# Designing a minibinder against a RelE/StbE family toxin

The starting design is a 94-residue minibinder that lays its third helix against a bacterial addiction module toxin of the RelE/StbE family. All structures and outcomes here come from computation, with nothing measured.

Target sequence: MKVVWTEPARQDLRQIFEYIAEDSPKAASKLLSIIQERAVLLQDNPHMGRMGRVDGTRELVIAGTTYILPYRVKDNQIQILAVFHEARQWPETFELN

Starting binder: MSEAERVRRLLEAIDRDGVAYFTRLQLELDPENSPEKQRQRKRNVRAFLRDARRVIEENGGALTPKTVERKALVQFLLHQLAVASGQIDDDDDQ

Backbone model:
Amino acid sequence: MKVVWTEPARQDLRQIFEYIAEDSPKAASKLLSIIQERAVLLQDNPHMGRMGRVDGTRELVIAGTTYILPYRVKDNQIQILAVFHEARQWPETFELN
Amino acid sequence: MSEAERVRRLLEAIDRDGVAYFTRLQLELDPENSPEKQRQRKRNVRAFLRDARRVIEENGGALTPKTVERKALVQFLLHQLAVASGQIDDDDDQ
Repeated sequence: MKVVWTEPARQDLRQIFEYIAEDSPKAASKLLSIIQERAVLLQDNPHMGRMGRVDGTRELVIAGTTYILPYRVKDNQIQILAVFHEARQWPETFELN
Repeated sequence: MSEAERVRRLLEAIDRDGVAYFTRLQLELDPENSPEKQRQRKRNVRAFLRDARRVIEENGGALTPKTVERKALVQFLLHQLAVASGQIDDDDDQ
């Protein structure tokens, strides 16, 4: 089952990478490596994330970071809805374009 | 020398040397190194550099060489994520 990065999730990553790369380009590259490793695990185990705070979603905690990937399993895809810092206030729903 | 000229020269250096640099970075992210994978990496990096050049040129005002380098890296990282997930073809210009 394939992981698909929604446009909102890609925008979240762009902001995170730009923030981190301002101080450490190497840290930004390392974060991508960690995220890709976790996405590979998620492909093999679509339900490994905890039940999400938003109905119909799950949340994958990215070990070694403070980031969480809210996602859903739909249309034979694992759709990453956002990339949040664990202390962020969560929306009531996720919307896709 | 104007900042626009400095940005242009950095883009030329990225075009000259960026294939080697980003290909090595791609290998660190995915160490499989068959001849087929090596060719795929070069195609991916060339497609990325075309898109990155356009994005950087559109944002040319207050850019410094460090800012251009950081924006190219971020665009590269997002491109690699899209390719790995199958959301873009490595032969398509996106």

Binder V74, L77 and L78 surround target F17, while binder L81 rests against target W5 and L32. At one end of the helix, binder R70 and L73 meet target A21, E22 and P25. Beyond the other, binder Q87 hydrogen bonds to the backbone of target W5. Every substitution below is in the binder, and each trial is compared with the baseline, the best design so far.

## Helix 3 and the surface around target F17

In trial 1, R70Q, K71Q, L77D and L78M together are expected to weaken binding. The variant has no reliable placement, so its contacts are unknown. Binder L77 normally lies against target F17, A28, S29 and L32. Aspartate would pay to shed water on that largely nonpolar surface, making it a plausible suspect.

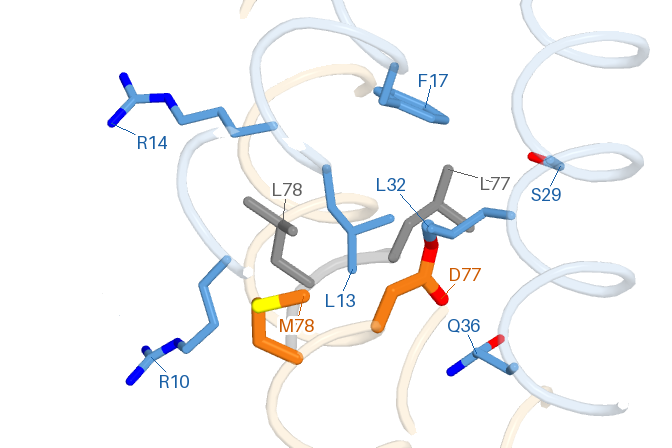
L78M and L77D near target R14, F17 and L32, with old side chains gray, new ones orange and target residues blue. Dashes in these pictures mark polar contacts in a single prediction; the text counts only contacts that most of the models share.

Trial 2 brings R70K, V74Y, L78Q and A84Y, which seem unfavorable to predicted binding. Again the binder finds no clear position. Tyrosine may crowd the space valine occupies beside target R14, F17 and E18, while glutamine at 78 offers a polar amide to target L13 and F17.

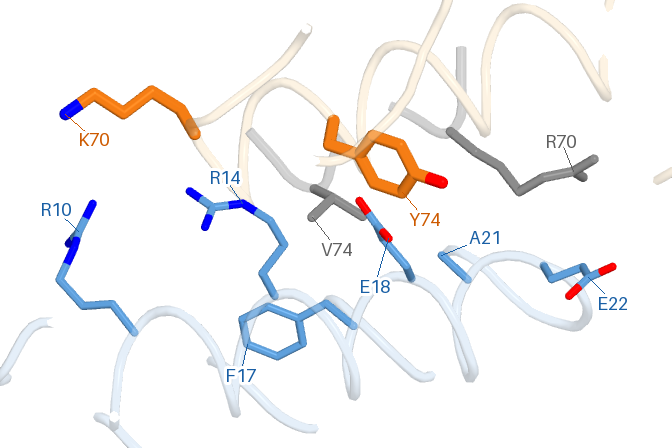
R70K and V74Y, laid onto the earlier pose, near target F17, E18, A21 and E22.

For trial 3, consider L77I, Q80N, A84G and Q87L. Predicted affinity falls, and the complex becomes uncertain. Isoleucine keeps position 77 hydrophobic but branches closer to the backbone, so shape may matter. Glycine could also loosen the helix, and leucine lacks the amide Q87 presents to the target strand.

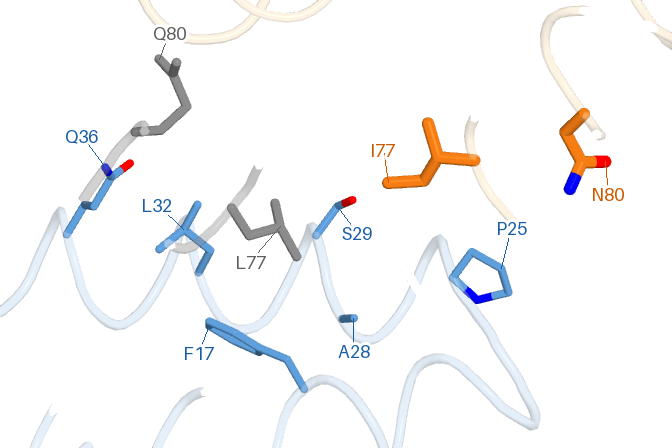
L77I and Q80N, laid onto the earlier pose, near target F17, S29, L32 and Q36.

When L29I, L77E, L78Y and A84V are applied in trial 4, the modelled interaction weakens. No dependable pose emerges. Both leucines flanking target F17 are replaced, one by a charge and one by a bulky ring, which probably spoils the fit. The starting design remains the baseline.

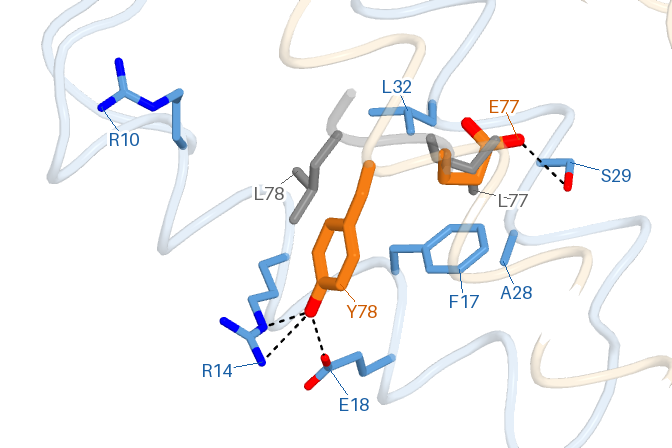
L77E and L78Y near target R14, F17, S29 and L32.

## The side facing target R10, R14 and E18

Trial 5 combines A62R, V74A, Q75E and A82L, and the binder is predicted to be far tighter than the baseline. Binder Q75 only grazes target R14, whereas E75 lies against it and forms a salt bridge. A82 has no lasting contact, whereas L82 reaches target W5 and R10. The smaller A74 keeps target F17 and E18 but leaves R14, and R62 stays away from the interface.

Elsewhere, binder Y21 and L25 now meet target P25, L25 also reaches target K26, and binder L78 loses target F17. The charge pair, added hydrophobic coverage and a shift in seating may all contribute, but none is isolated. All four substitutions enter the baseline.

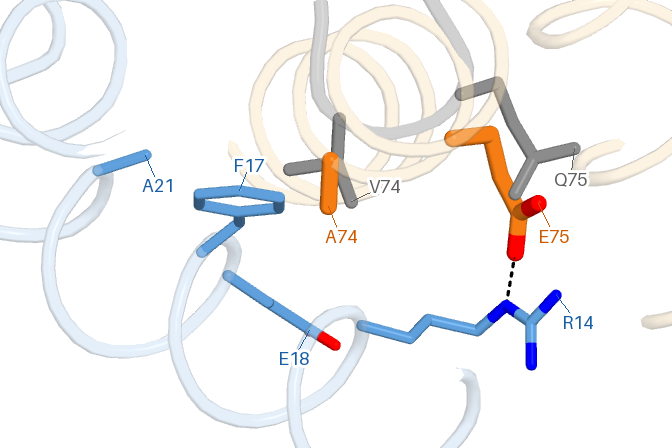
V74A and Q75E near target R14, F17, E18 and A21.

With L25V, R70Q, E75D and L82S in trial 6, the binder is expected to bind far less tightly. Its placement is unresolved. Aspartate keeps the negative charge but may fall short of target R14, while valine and serine would cover less of target P25 and W5, respectively.

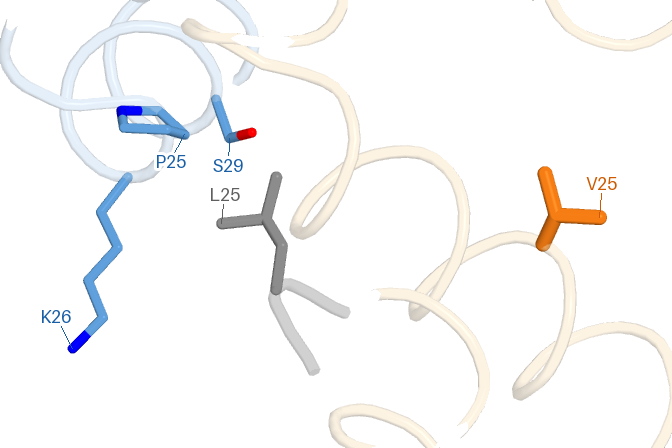
L25V, laid onto the earlier pose, near target P25, K26 and S29.

In trial 7, K71L, A74V, L82A and S85N are expected to weaken binding sharply, and no convincing complex forms. Leucine cannot reproduce the salt bridge between binder K71 and target E18. Positions 74 and 82 also revert to their starting residues, suggesting that E75 is not sufficient in this setting.

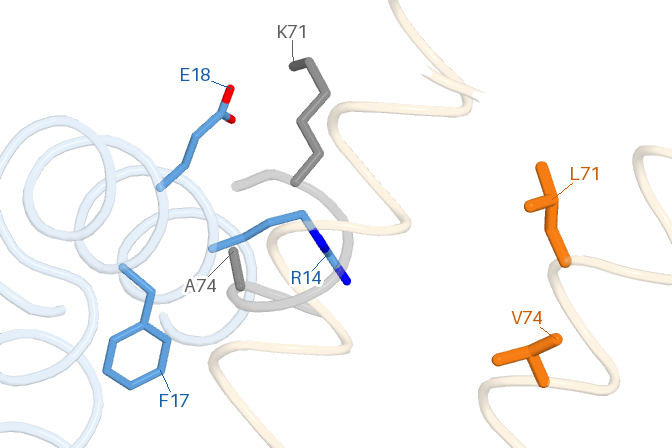
A74V and K71L, laid onto the earlier pose, near target R14, F17 and E18.

## Helix 1 and the ends of the interface

Trial 8 introduces L25Y, A74L, L82F and Q87K, which seem highly unfavorable to predicted binding. The docking is too uncertain to read. Three contact residues grow at once, and leucine at 74 could hold the helix away from target F17 and E18, where alanine allows a close approach.

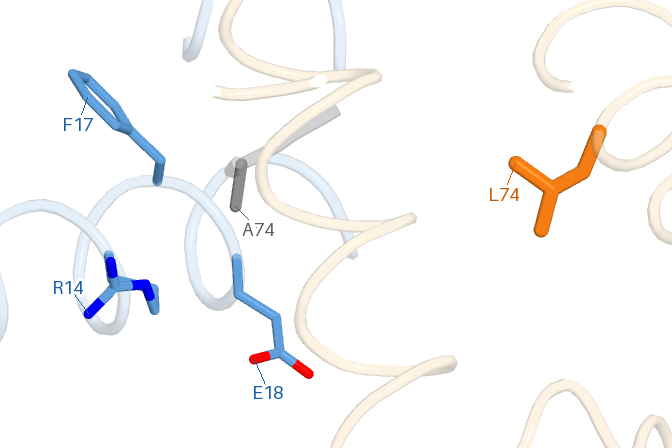
A74L, laid onto the earlier pose, near target R14, F17 and E18.

Consider L25F, L29Y, L78N and Q80L for trial 9. Computed affinity drops steeply, with no settled arrangement. The helix 1 leucines lie along target P25, K26 and S29, where rings may fit poorly. Asparagine at 78 also removes hydrophobic coverage of target L13 and the stems of R10 and R14.

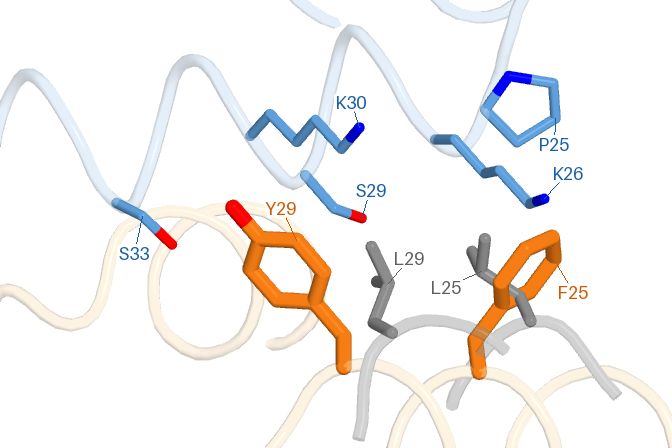
L25F and L29Y, laid onto the earlier pose, near target P25, K26, S29 and K30.

When D51G, K71E, E75D and S85F are applied in trial 10, the modelled interaction weakens greatly. There is no trustworthy pose, but electrostatics suggests a reason: E71 would face the like-charged target E18, while D75 shortens the partner of target R14. Phenylalanine also adds bulk where serine just brushes the target strand.

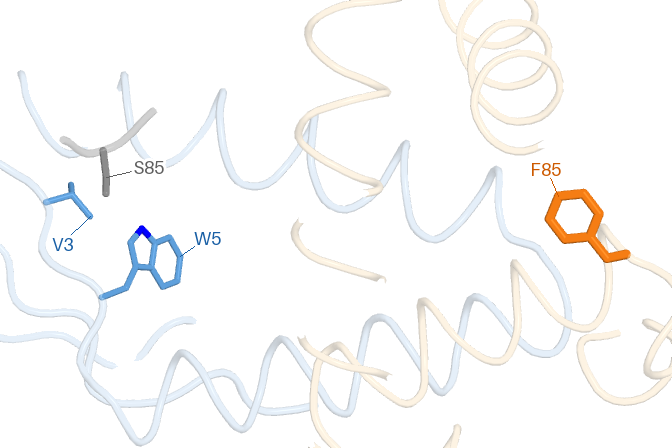
S85F, laid onto the earlier pose, near target V3 and W5.

Trial 11 carries Q38V, A74V, L82F and Q87D, and the binder is likely far looser by prediction. Its position is undetermined. Aspartate is shorter than glutamine and cannot donate a side-chain hydrogen bond, so it may lose the backbone of target W5. Enlarging position 74 is another possible cost.

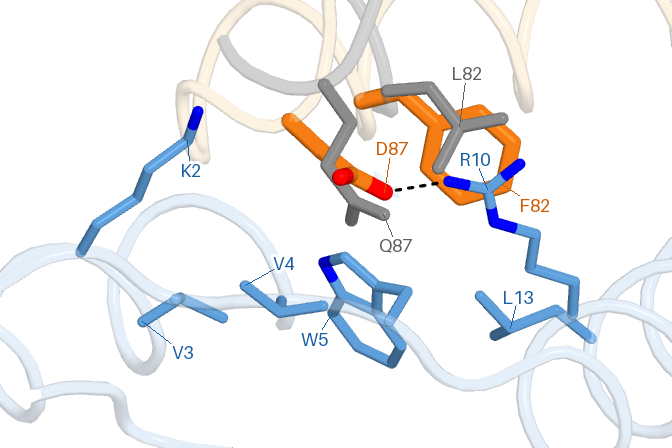
Q87D and L82F near target V4, W5 and R10.

With L73G, E75F, S85D and Q87M in trial 12, the binder is expected to hold much less tightly. No binding mode stands out. Glycine removes the side chain touching target P25, phenylalanine cannot form the salt bridge to target R14, and methionine lacks glutamine's amide.

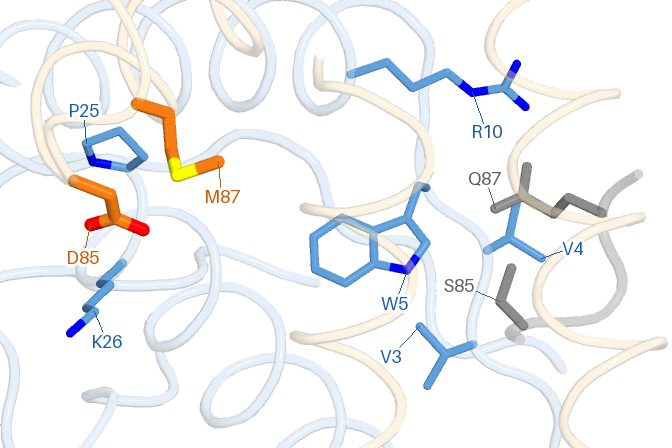
Q87M and S85D, laid onto the earlier pose, with target V3, V4 and W5.

In trial 13, L25F, E28V, R70I and L82A are expected to weaken binding severely, leaving the geometry in doubt. Alanine probably uncovers target W5 and R10, and isoleucine replaces a long, charged side chain beside target A21 and E22. E28 only skims target K26, so its role is unclear.

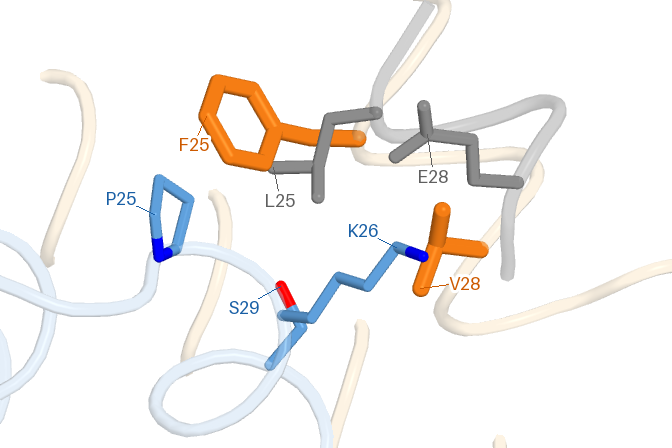
L25F and E28V, laid onto the earlier pose, near target P25, K26 and S29.

## The contacts around target W5, P25 and L32

Trial 14 makes K71Q, E75I, L81Y and L82A, which seem very unfavorable to predicted binding. The variant cannot be placed with assurance. It gives up the charges that pair with target E18 and R14. Tyrosine may also overfill the space L81 occupies among target W5, L32, I35 and Q36.

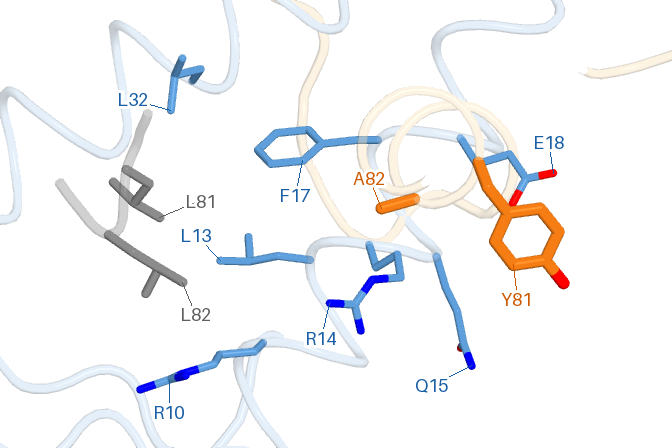
L81Y and L82A, laid onto the earlier pose, with target R10, L13, F17 and L32.

In trial 15, consider L11K, Y21W, A47Q and E58R. Predicted affinity rises. Only position 21 touches the target, where tryptophan meets P25 as tyrosine does. A broader ring may cover the proline better, but the other substitutions could act through the binder's fold or charge.

Binder K71 loses its close packing with target E18 while keeping the salt bridge, and binder E75 now sits near that like charge. These contacts do not explain the gain. All four substitutions carry forward.

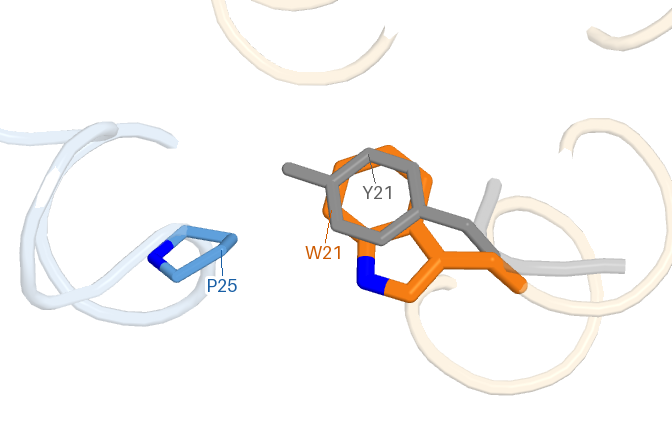
Y21W beside target P25.

When L77R, L78I, Q80D and L82F are applied in trial 16, the modelled interaction weakens greatly. R77 keeps target F17 and hydrogen bonds to target S33 and the backbone of S29, but gives up the leucine's packing with target A28, S29 and L32. I78 loses target R10, D80 makes no lasting contact, and F82 retains target W5 and R10.

Binder L73 gains target F17 and binder G86 forms a backbone hydrogen bond with target K2, while binder A74 and L81 lose target E18 and I35, respectively. Binder E75 is no longer close to target E18. The new polar contacts apparently do not repay the lost packing, and the baseline stands.

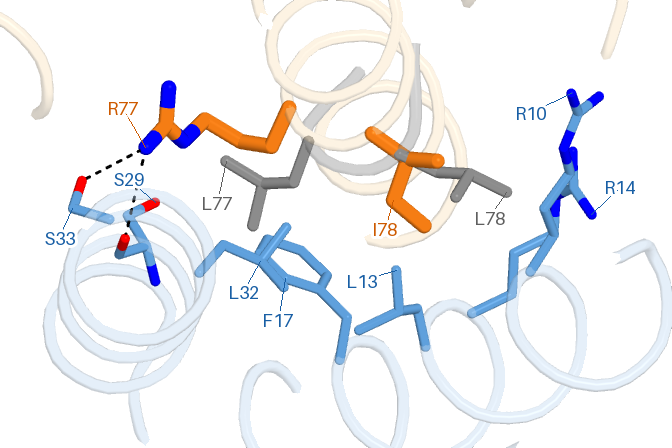
L77R and L78I near target L13, F17, S29, L32 and S33.

## What this target wants from a binder

The best design comes from trial 15 and is predicted to bind far better than the start, with a confidently modelled interface. It carries L11K, Y21W, A47Q, E58R, A62R, V74A, Q75E and A82L.

Final binder: MSEAERVRRLKEAIDRDGVAWFTRLQLELDPENSPEKQRQRKRNVRQFLRDARRVIERNGGRLTPKTVERKALAEFLLHQLLVASGQIDDDDDQ

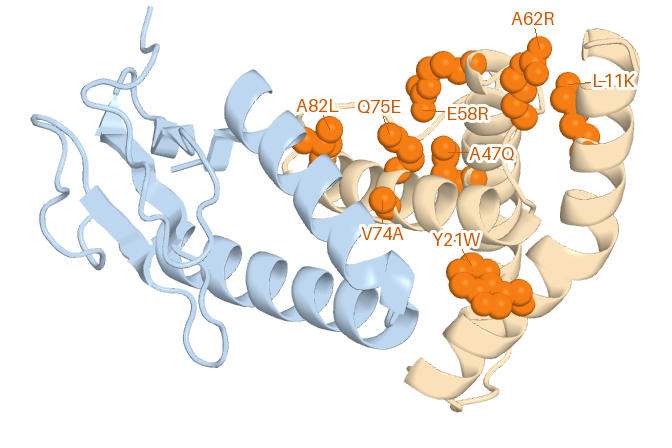
The final complex, with the target pale blue, the binder pale orange and side chains that differ from the start as orange spheres.

Since substitutions always come in groups, preferences at single positions remain inferences. The predictions favor a core of binder leucines: L77 against target F17 and L32, L78 against target R10, L13 and R14, L81 against target W5, L32 and I35, and L82 against target W5 and R10. Beside them, they favor a small alanine at 74.

Around that core, they favor binder E75 paired with target R14, binder K71 with target E18, and binder R70 and Q87 hydrogen bonding to the backbones of target A21 and W5. Binder W21, L25 and L73 cover target P25, with binder L29 extending along the same target helix.

The predictions argue against charged or polar residues in the leucine core, swapping those leucines for aromatic rings, adding bulk at 74, and shortening, removing or reversing the paired charges.